# A minibinder interface with a mycobacterial GTP cyclohydrolase 1 type 2 homolog

## The starting interface

The starting design is a 91-residue minibinder that lays a strand and a helix against its target, a GTP cyclohydrolase 1 type 2 homolog from Mycobacterium.

Target sequence: MSVRLADVIEVLDQAYPPRLAESWDSVGLVCGDPADVVDSVTVAVDATAAVVDEVPEGGLLLAHHPLLLRGVDTVAASTPKGALVHRLIRSGRSLFTAHTNADSASPGSPTRWRRRWV

Starting design: GDDESVEIYIGRPYPDDGRRAPAIIIRMIGSPHDDEDEREIILEEAVLILRELARLAGLDPAERDAAIERFRRKAREINARRFLRYLEARQ

Predicted complex (target, then binder):
């Protein structure tokens, strides 16, 4: 079978509807072409340079924290975030964010993801 | 073992060409500074994707559930090791 980025996005949007995100948040597809075939999905908390390097070329990175939360004035490769965007695009990698919408949509069991500090 | 990632393949290798088969890899990568609650969230994200892609690929339900359980167990082992190292660093 052949999985497209759009297929994975559909799964994510159904589970973590964008409308559940906080008003200040930035969720969804950050870069990548929904028509592209995806042969891997890597999940991580942050889209750091080290994490991006671990993603197979052509793969999707699903990050919990947004890379470009407040946006950017530039994506020039001379800037830290621009370098990451260039690295992703040049290698056919895509990046998707599921942040406060994922927090909100997570199963309601307090024992799953909410901890009592002891 | 400081394995920072967990992965699983959906699909089969085709031995004819010796290269990877048409499969999809589901991976979870941890970082030393990840919050424990956030690691659980991304684990559930990975499981969601794995379950749905296994369904689309027609993977036998018992085989799918076993793969999910292996993935969860491995991810939780990595989280536990990282948490212990975190406590040791703080005293």
């Amino acid at each position: 079978m052949s999985v497209r980025l759009a297929d994975v996005i559909e799964v994510l949007d159904q589970a973590y509807p964008p409308r559940l995100a906080e008003s200040w948040d930035s969720v969804g597809l950050v870069c990548g072409d929904p028509a592209d075939v995806v042969d891997s999905v890597t999940v991580a908390v942050d889209a750091t340079a080290a994490v991006v390097d671990e993603v197979p070329e052509g793969g999707l990175l699903l990050a919990h924290h947004p890379l470009l939360l407040r946006g950017v004035d530039t994506v020039a490769a001379s800037t830290p975030k621009g370098a990451l965007v260039h690295r992703l695009i040049r290698s056919g990698r895509s990046l998707f964010t599921a942040h406060t919408n994922a927090d909100s949509a997570s199963p309601g069991s307090p024992t799953r993801w909410r901890r009592r500090w002891v | 073992g400081d394995d920072e990632s967990v992965e699983i393949y959906i699909g089969r290798p085709y031995p004819d060409d010796g290269r990877r088969a048409p499969a999809i890899i589901i991976r979870m990568i941890g970082s030393p500074h990840d919050d424990e609650d956030e690691r659980e969230i991304i684990l559930e994200e990975a499981v969601l994707i794995l379950r749905e892609l296994a369904r689309l690929a027609g993977l036998d339900p018992a085989e799918r559930d076993a793969a999910i359980e292996r993935f969860r167990r491995k991810a939780r082992e990595i989280n536990a090791r990282r948490f212990l190292r975190y406590l040791e660093a703080r005293q």

All structures and effects described here are computed, and none has been confirmed by experiment.

Binder strand 2 pairs with a target strand, with backbone hydrogen bonds running from binder I25, R27 and I29 to target D39, V41 and V43. Binder helix 1 lies alongside, covering target V41, V43 and V45 and reaching target V11, L12, A15 and Y16 in one direction and H64 and H65 in the other. Each mutant is built on, and compared with, the best design so far, called the reference. Residues belong to the binder unless labelled as the target's.

## The middle of helix 1, and helix 2

The I42Q/I49L mutant has a negative predicted effect. Q42 still lies against target V43, A44 and V45, L49 still meets target L12 and V41, and I29 gains target V51. A polar amide may suit this nonpolar patch poorly, or leucine may fit less snugly than isoleucine, but the two replacements are not separated.

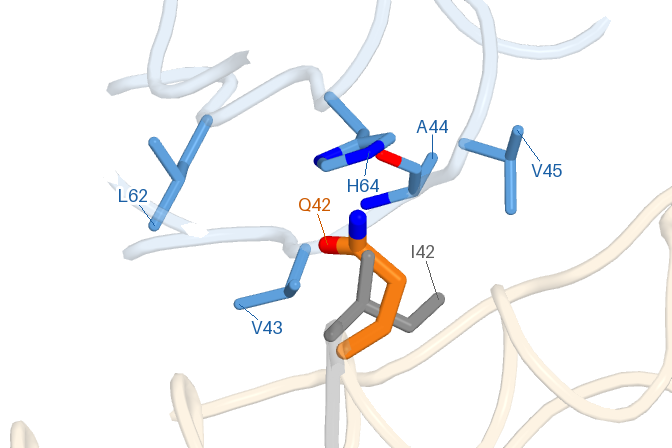
I42Q beside target V43, A44, V45, L62 and H64, with the old side chain in gray, the new one in orange and target residues in blue. Here and below, any dashes link polar atoms that lie close in one sampled model; the discussion ignores those that don't recur across predictions.

R72D leaves the modelled interface essentially unchanged and is not kept. Neither residue at this helix 2 position holds a lasting target contact, which may be why the charge reversal is tolerated. Elsewhere, M28 gains contact with target V43, while R27 loses its hydrogen bond to target T42.

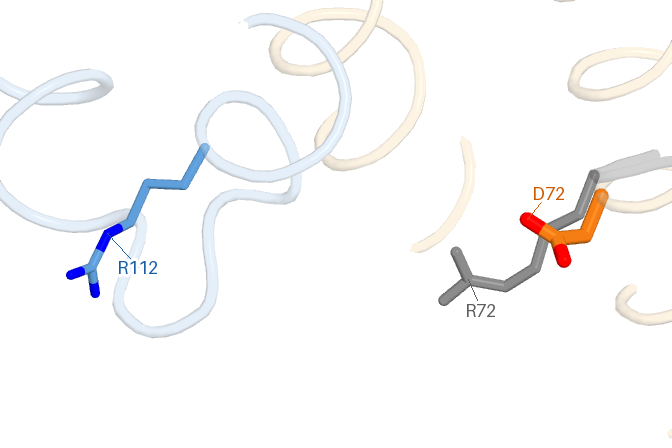
R72D, shown with target R112.

With P61A the modelled interface improves, and this mutant becomes the reference. Position 61, also in helix 2, engages the target neither before nor after, and the only contact change is that R27 leaves target P56. Alanine generally favors helices, but the contacts do not explain the gain.

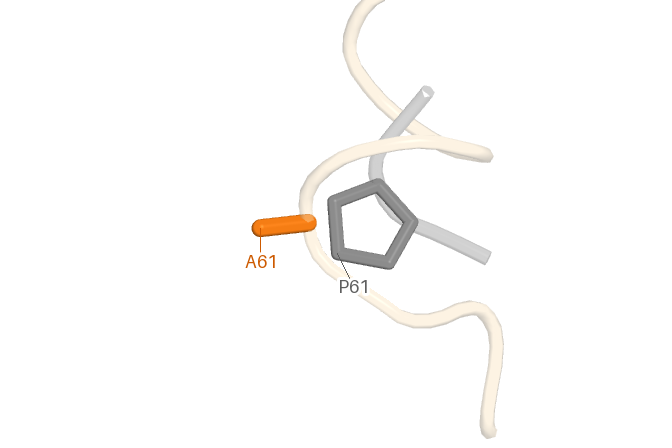
P61A, with no target residue near enough to be drawn.

## Strand 2 and the flanks of helix 1

For R27L/I41Q the predicted effect is strongly negative. R27 hydrogen-bonds to target T42 and to the backbone of target E54. Leucine preserves the strand pairing and touches target T42 and P56, but its side chain can form neither bond. Q41 stays against target H64 and loses the contact I41 makes with target R112. The missing hydrogen bonds are a plausible cause, although Q41 may contribute.

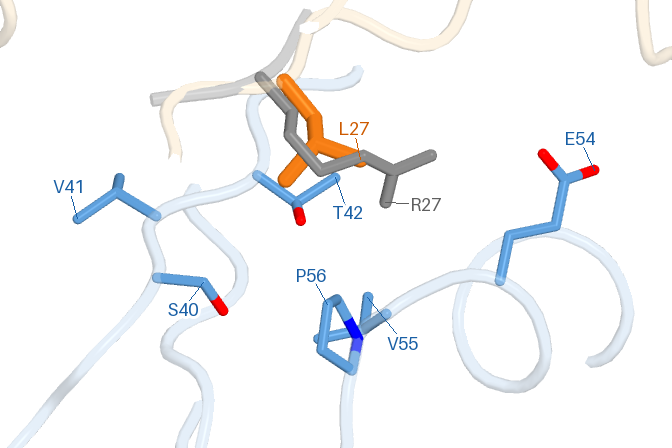
R27L among target S40, V41, T42, E54, V55 and P56.

D34M/L48V/E52V makes the modelled interface deteriorate sharply. L48 spans target V11, A15 and Y16, whereas the shorter valine reaches only Y16. V52 retains the contact with target V11, and M34 remains on target V45 while removing a negative charge near target D46. I26 also loses target V41. Reduced coverage and the poor helix propensity of valine may outweigh any relief of charge repulsion.

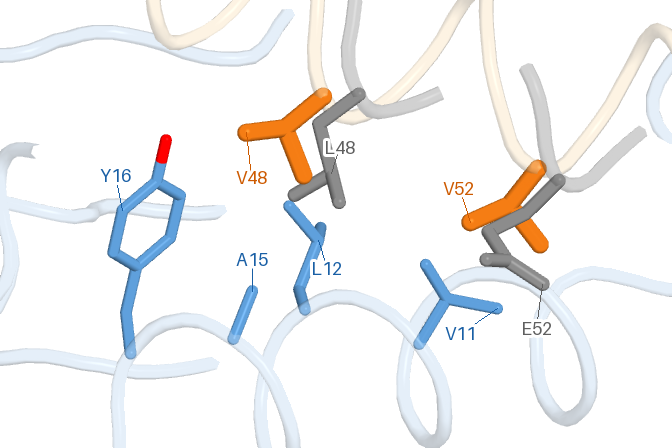
L48V and E52V facing target V11, L12, A15 and Y16.

E52D alone has a large negative predicted effect. Aspartate still touches target V11, but the binder shifts on the target and E45 loses a hydrogen bond to target H64. Since the charge is conserved, the shorter reach or weaker helix preference of aspartate is the likelier cause.

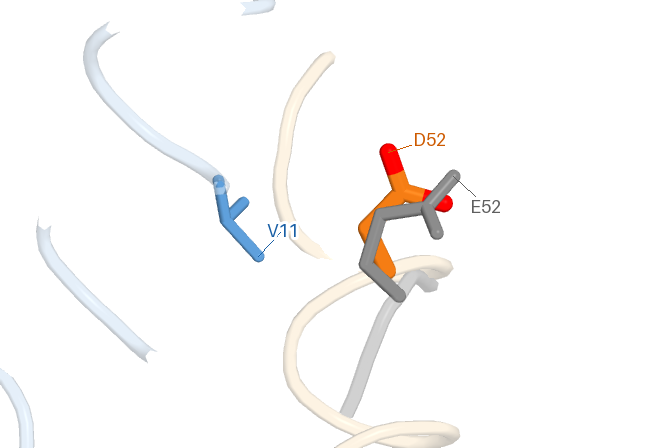
E52D next to target V11.

In the R27H/I29W/I41Y mutant, the modelled interface deteriorates greatly. H27 keeps the strand pairing but lacks the hydrogen bonds to target T42 and E54. W29 trades target T42 for V51, and Y41 gains a hydrogen bond to target H64 while losing target R112. The binder moves, separating I24, I26 and D34 from target D39, V41 and V45, respectively. The rings may be too bulky for the original arrangement, though no single replacement can be blamed.

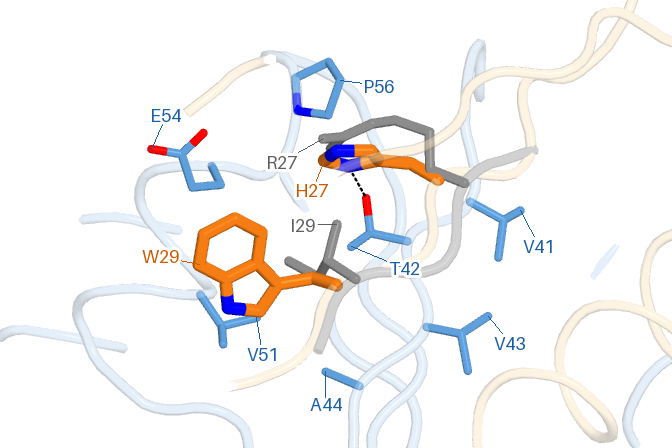
R27H and I29W with target V41, T42, V43, A44, V51, E54 and P56.

D3N/I29V has a positive predicted effect, and both replacements are carried forward. D3 has no stable target contact, while N3 grazes target A50, V51 and E54. V29 preserves the backbone bond to target V43 and the contacts with target T42 and E54. In addition, R27, M28 and E45 pick up target P56, V43 and L62, respectively. Removing a negative charge near target E54 could help, as could a smaller side chain that lets the strand settle.

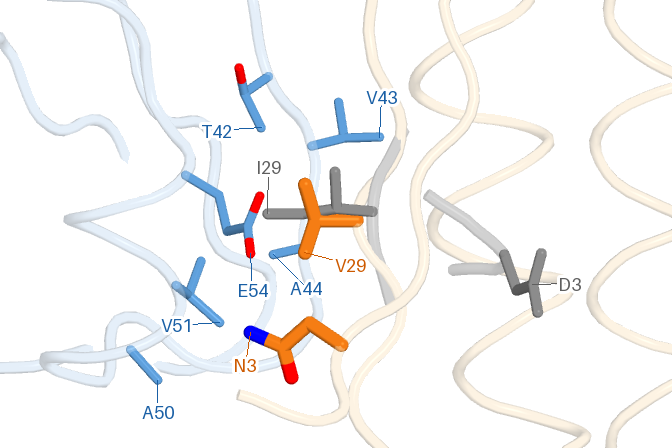
I29V and D3N near target T42, V43, A44, A50, V51 and E54.

With L48Y the modelled interface deteriorates. Tyrosine keeps target V11 and A15 and adds a hydrogen bond to the V11 backbone, but gives up leucine's contact with target Y16. In this background, the new bond apparently does not repay that loss.

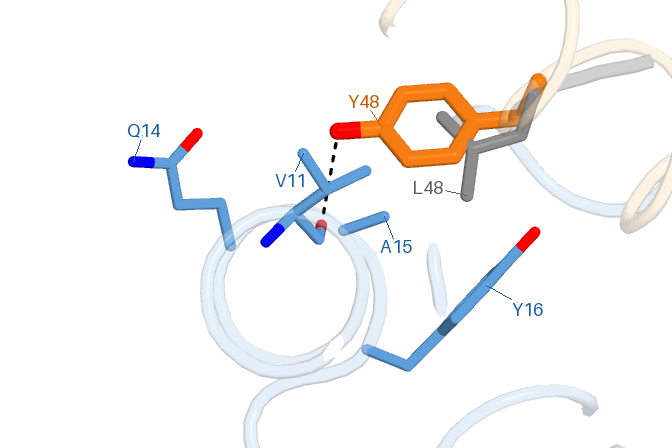
L48Y beside target V11, Q14, A15 and Y16.

The predicted effect of P22F/I24S/R27S is strongly negative. I24 nestles among target V3, V38, D39 and S40, whereas serine only brushes D39. S27 retains the backbone pairing but none of arginine's side-chain contacts. F22 meets target M1 as proline does, and new contacts from E38 to target H64 and from L56 to target M1 do not compensate. Backbone pairing seems to need support from the strand's side chains.

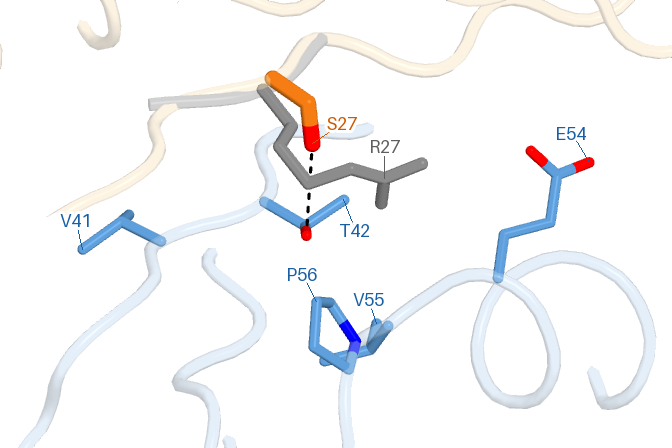
R27S with target V41, T42, E54, V55 and P56.

E44G causes the modelled interface to deteriorate. Both residues make only marginal contact with target Y16, and E38 gains target H64, so the contacts offer no explanation. Glycine's flexibility may destabilize helix 1.

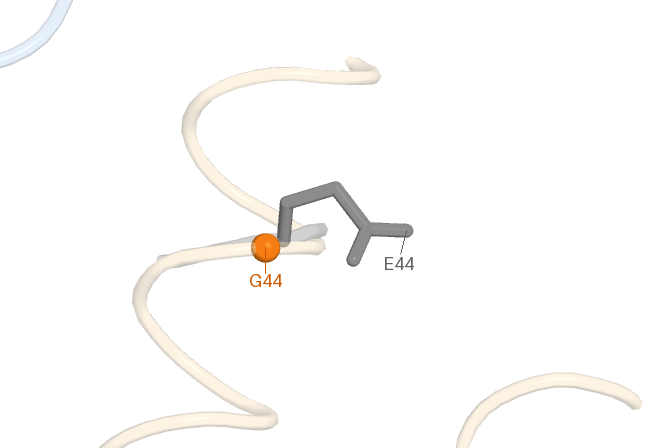
E44G, with no target residue within drawing range.

For A23D/R27Q/L48M the predicted effect is negative. Q27 reproduces arginine's hydrogen bonds to target T42 and E54 but loses target P56, and M28 loses target V43. M48 covers the same residues as leucine. D23, like alanine, only skims target D39, although it brings a like charge toward it. The retained hydrogen bonds may explain why this mutant suffers less than the other R27 mutants, but the accompanying replacements differ.

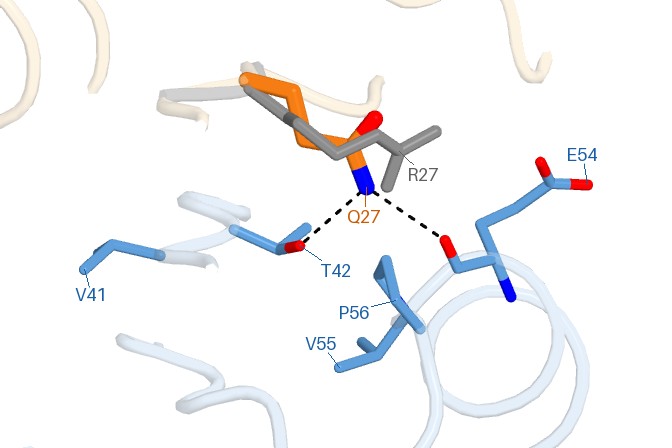
R27Q with target V41, T42, E54, V55 and P56.

## The face of helix 1 and the binder's loops

With E45M/L48Y/A57L the modelled interface improves, and all three replacements enter the reference. E45 touches target Y16 and L62 and hydrogen-bonds to target H64. Methionine gives up that bond and fits among target Y16, V43, L62, H64 and A98, a largely nonpolar pocket. Y48 again bonds to the backbone of target V11, and position 57 exchanges target M1 for V3. E38 gains a hydrogen bond to target H64, while I25 and M28 lose target S40 and V43, respectively. Because L48Y alone is unfavorable, the gain probably depends on M45, L57 or their interplay with Y48.

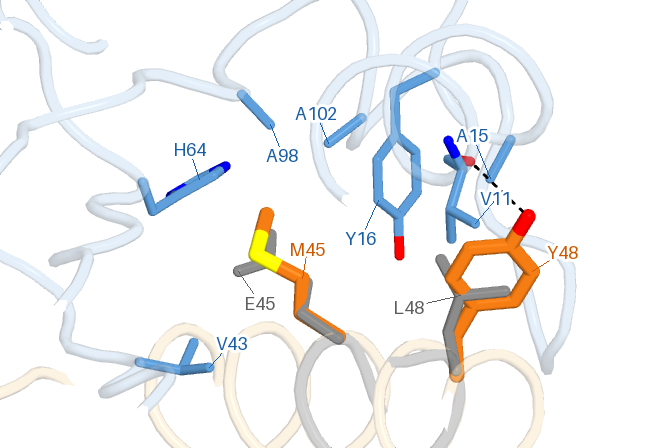
E45M and L48Y among target V11, A15, Y16, V43, H64, A98 and A102.

The predicted effect of G1S is about neutral, so the reference stands. Serine forms a hydrogen bond to target E54 where glycine has no persistent contact. A bond from a presumably mobile chain end may be worth little.

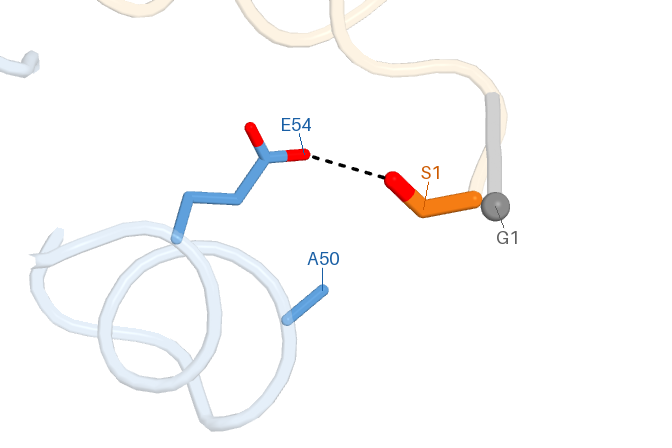
G1S near target A50 and E54.

A23V/E52D/L56H has a negative predicted effect. V23 adds faint contacts with target M1 and V3, D52 stays on target V11, and H56 loses leucine's light touch on that residue. Y48 loses its hydrogen bond to target V11, and I24 and I49 lose target V38 and V41, respectively, although I25 regains target S40. E52D is a reasonable suspect because it is also unfavorable alone, but it is not isolated here.

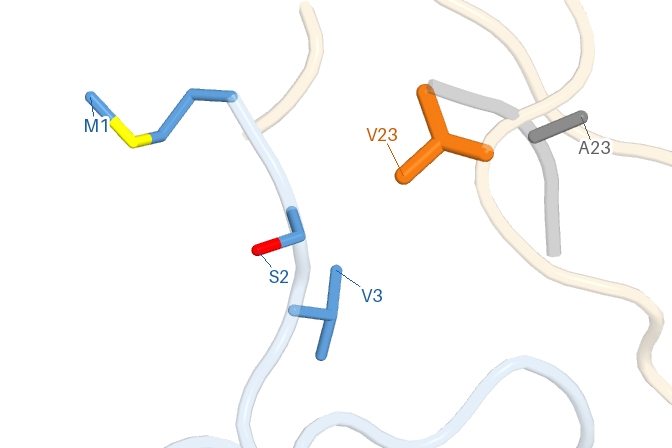
A23V beside target M1, S2 and V3.

With A46P/A67H the modelled interface deteriorates severely. In the reference, A46 rests on target V43, while A67 in helix 2 has no regular target partner. The mutant cannot be placed reliably on the target, so its contacts are unknown. Proline lacks the backbone NH that a helix needs and probably distorts helix 1, though a role for H67 is not excluded.

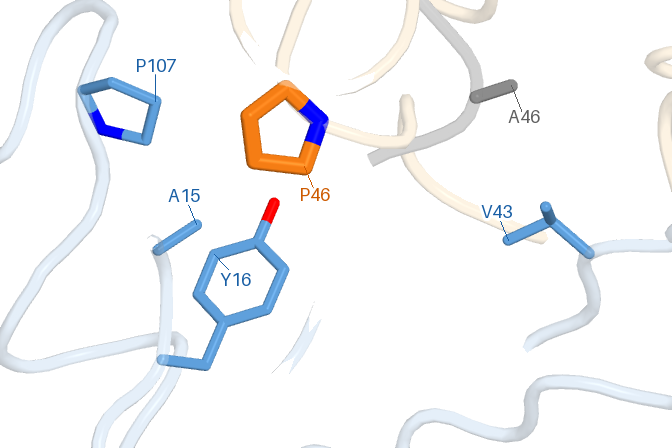
A46P laid onto the reference's pose, with target A15, Y16, V43 and P107.

## The interface as a whole

The best design overall carries D3N/I29V/E45M/L48Y/A57L/P61A. Its modelled interface is greatly improved over the start and is predicted with confidence.

Final design: GDNESVEIYIGRPYPDDGRRAPAIIIRMVGSPHDDEDEREIILEMAVYILRELARLLGLDAAERDAAIERFRRKAREINARRFLRYLEARQ

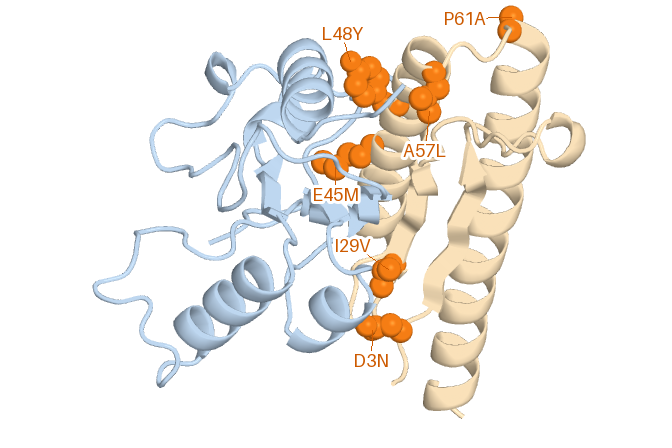
The final complex, with the target in pale blue, the binder in pale orange and side chains that differ from the start as orange spheres.

The predictions favor a binder strand that pairs with target D39, V41 and V43 and supports that pairing with its side chains. This means a sizeable hydrophobic residue at 24, arginine at 27 to hydrogen-bond with target T42 and E54, and a compact branched residue at 29.

On helix 1, they favor a nonpolar face of I42, M45, A46 and I49 over the target strand and its neighboring pocket, extended by L53 and L57 toward target V8 and V3. Position 48 appears to need enough length to reach target V11 and A15, with tyrosine favored only in the company of M45 and L57. Polar residues border this face: E38 hydrogen-bonds to target H64 and H65, D37 forms a salt bridge with target R112, and glutamate is preferred to aspartate at 52.

The predictions disfavor glycine at 44 and, on the evidence of combined replacements, proline within helix 1, serine at 24 and 27, and bulky rings at 27 and 29. An added hydrogen bond at the rim does not by itself improve the modelled interface.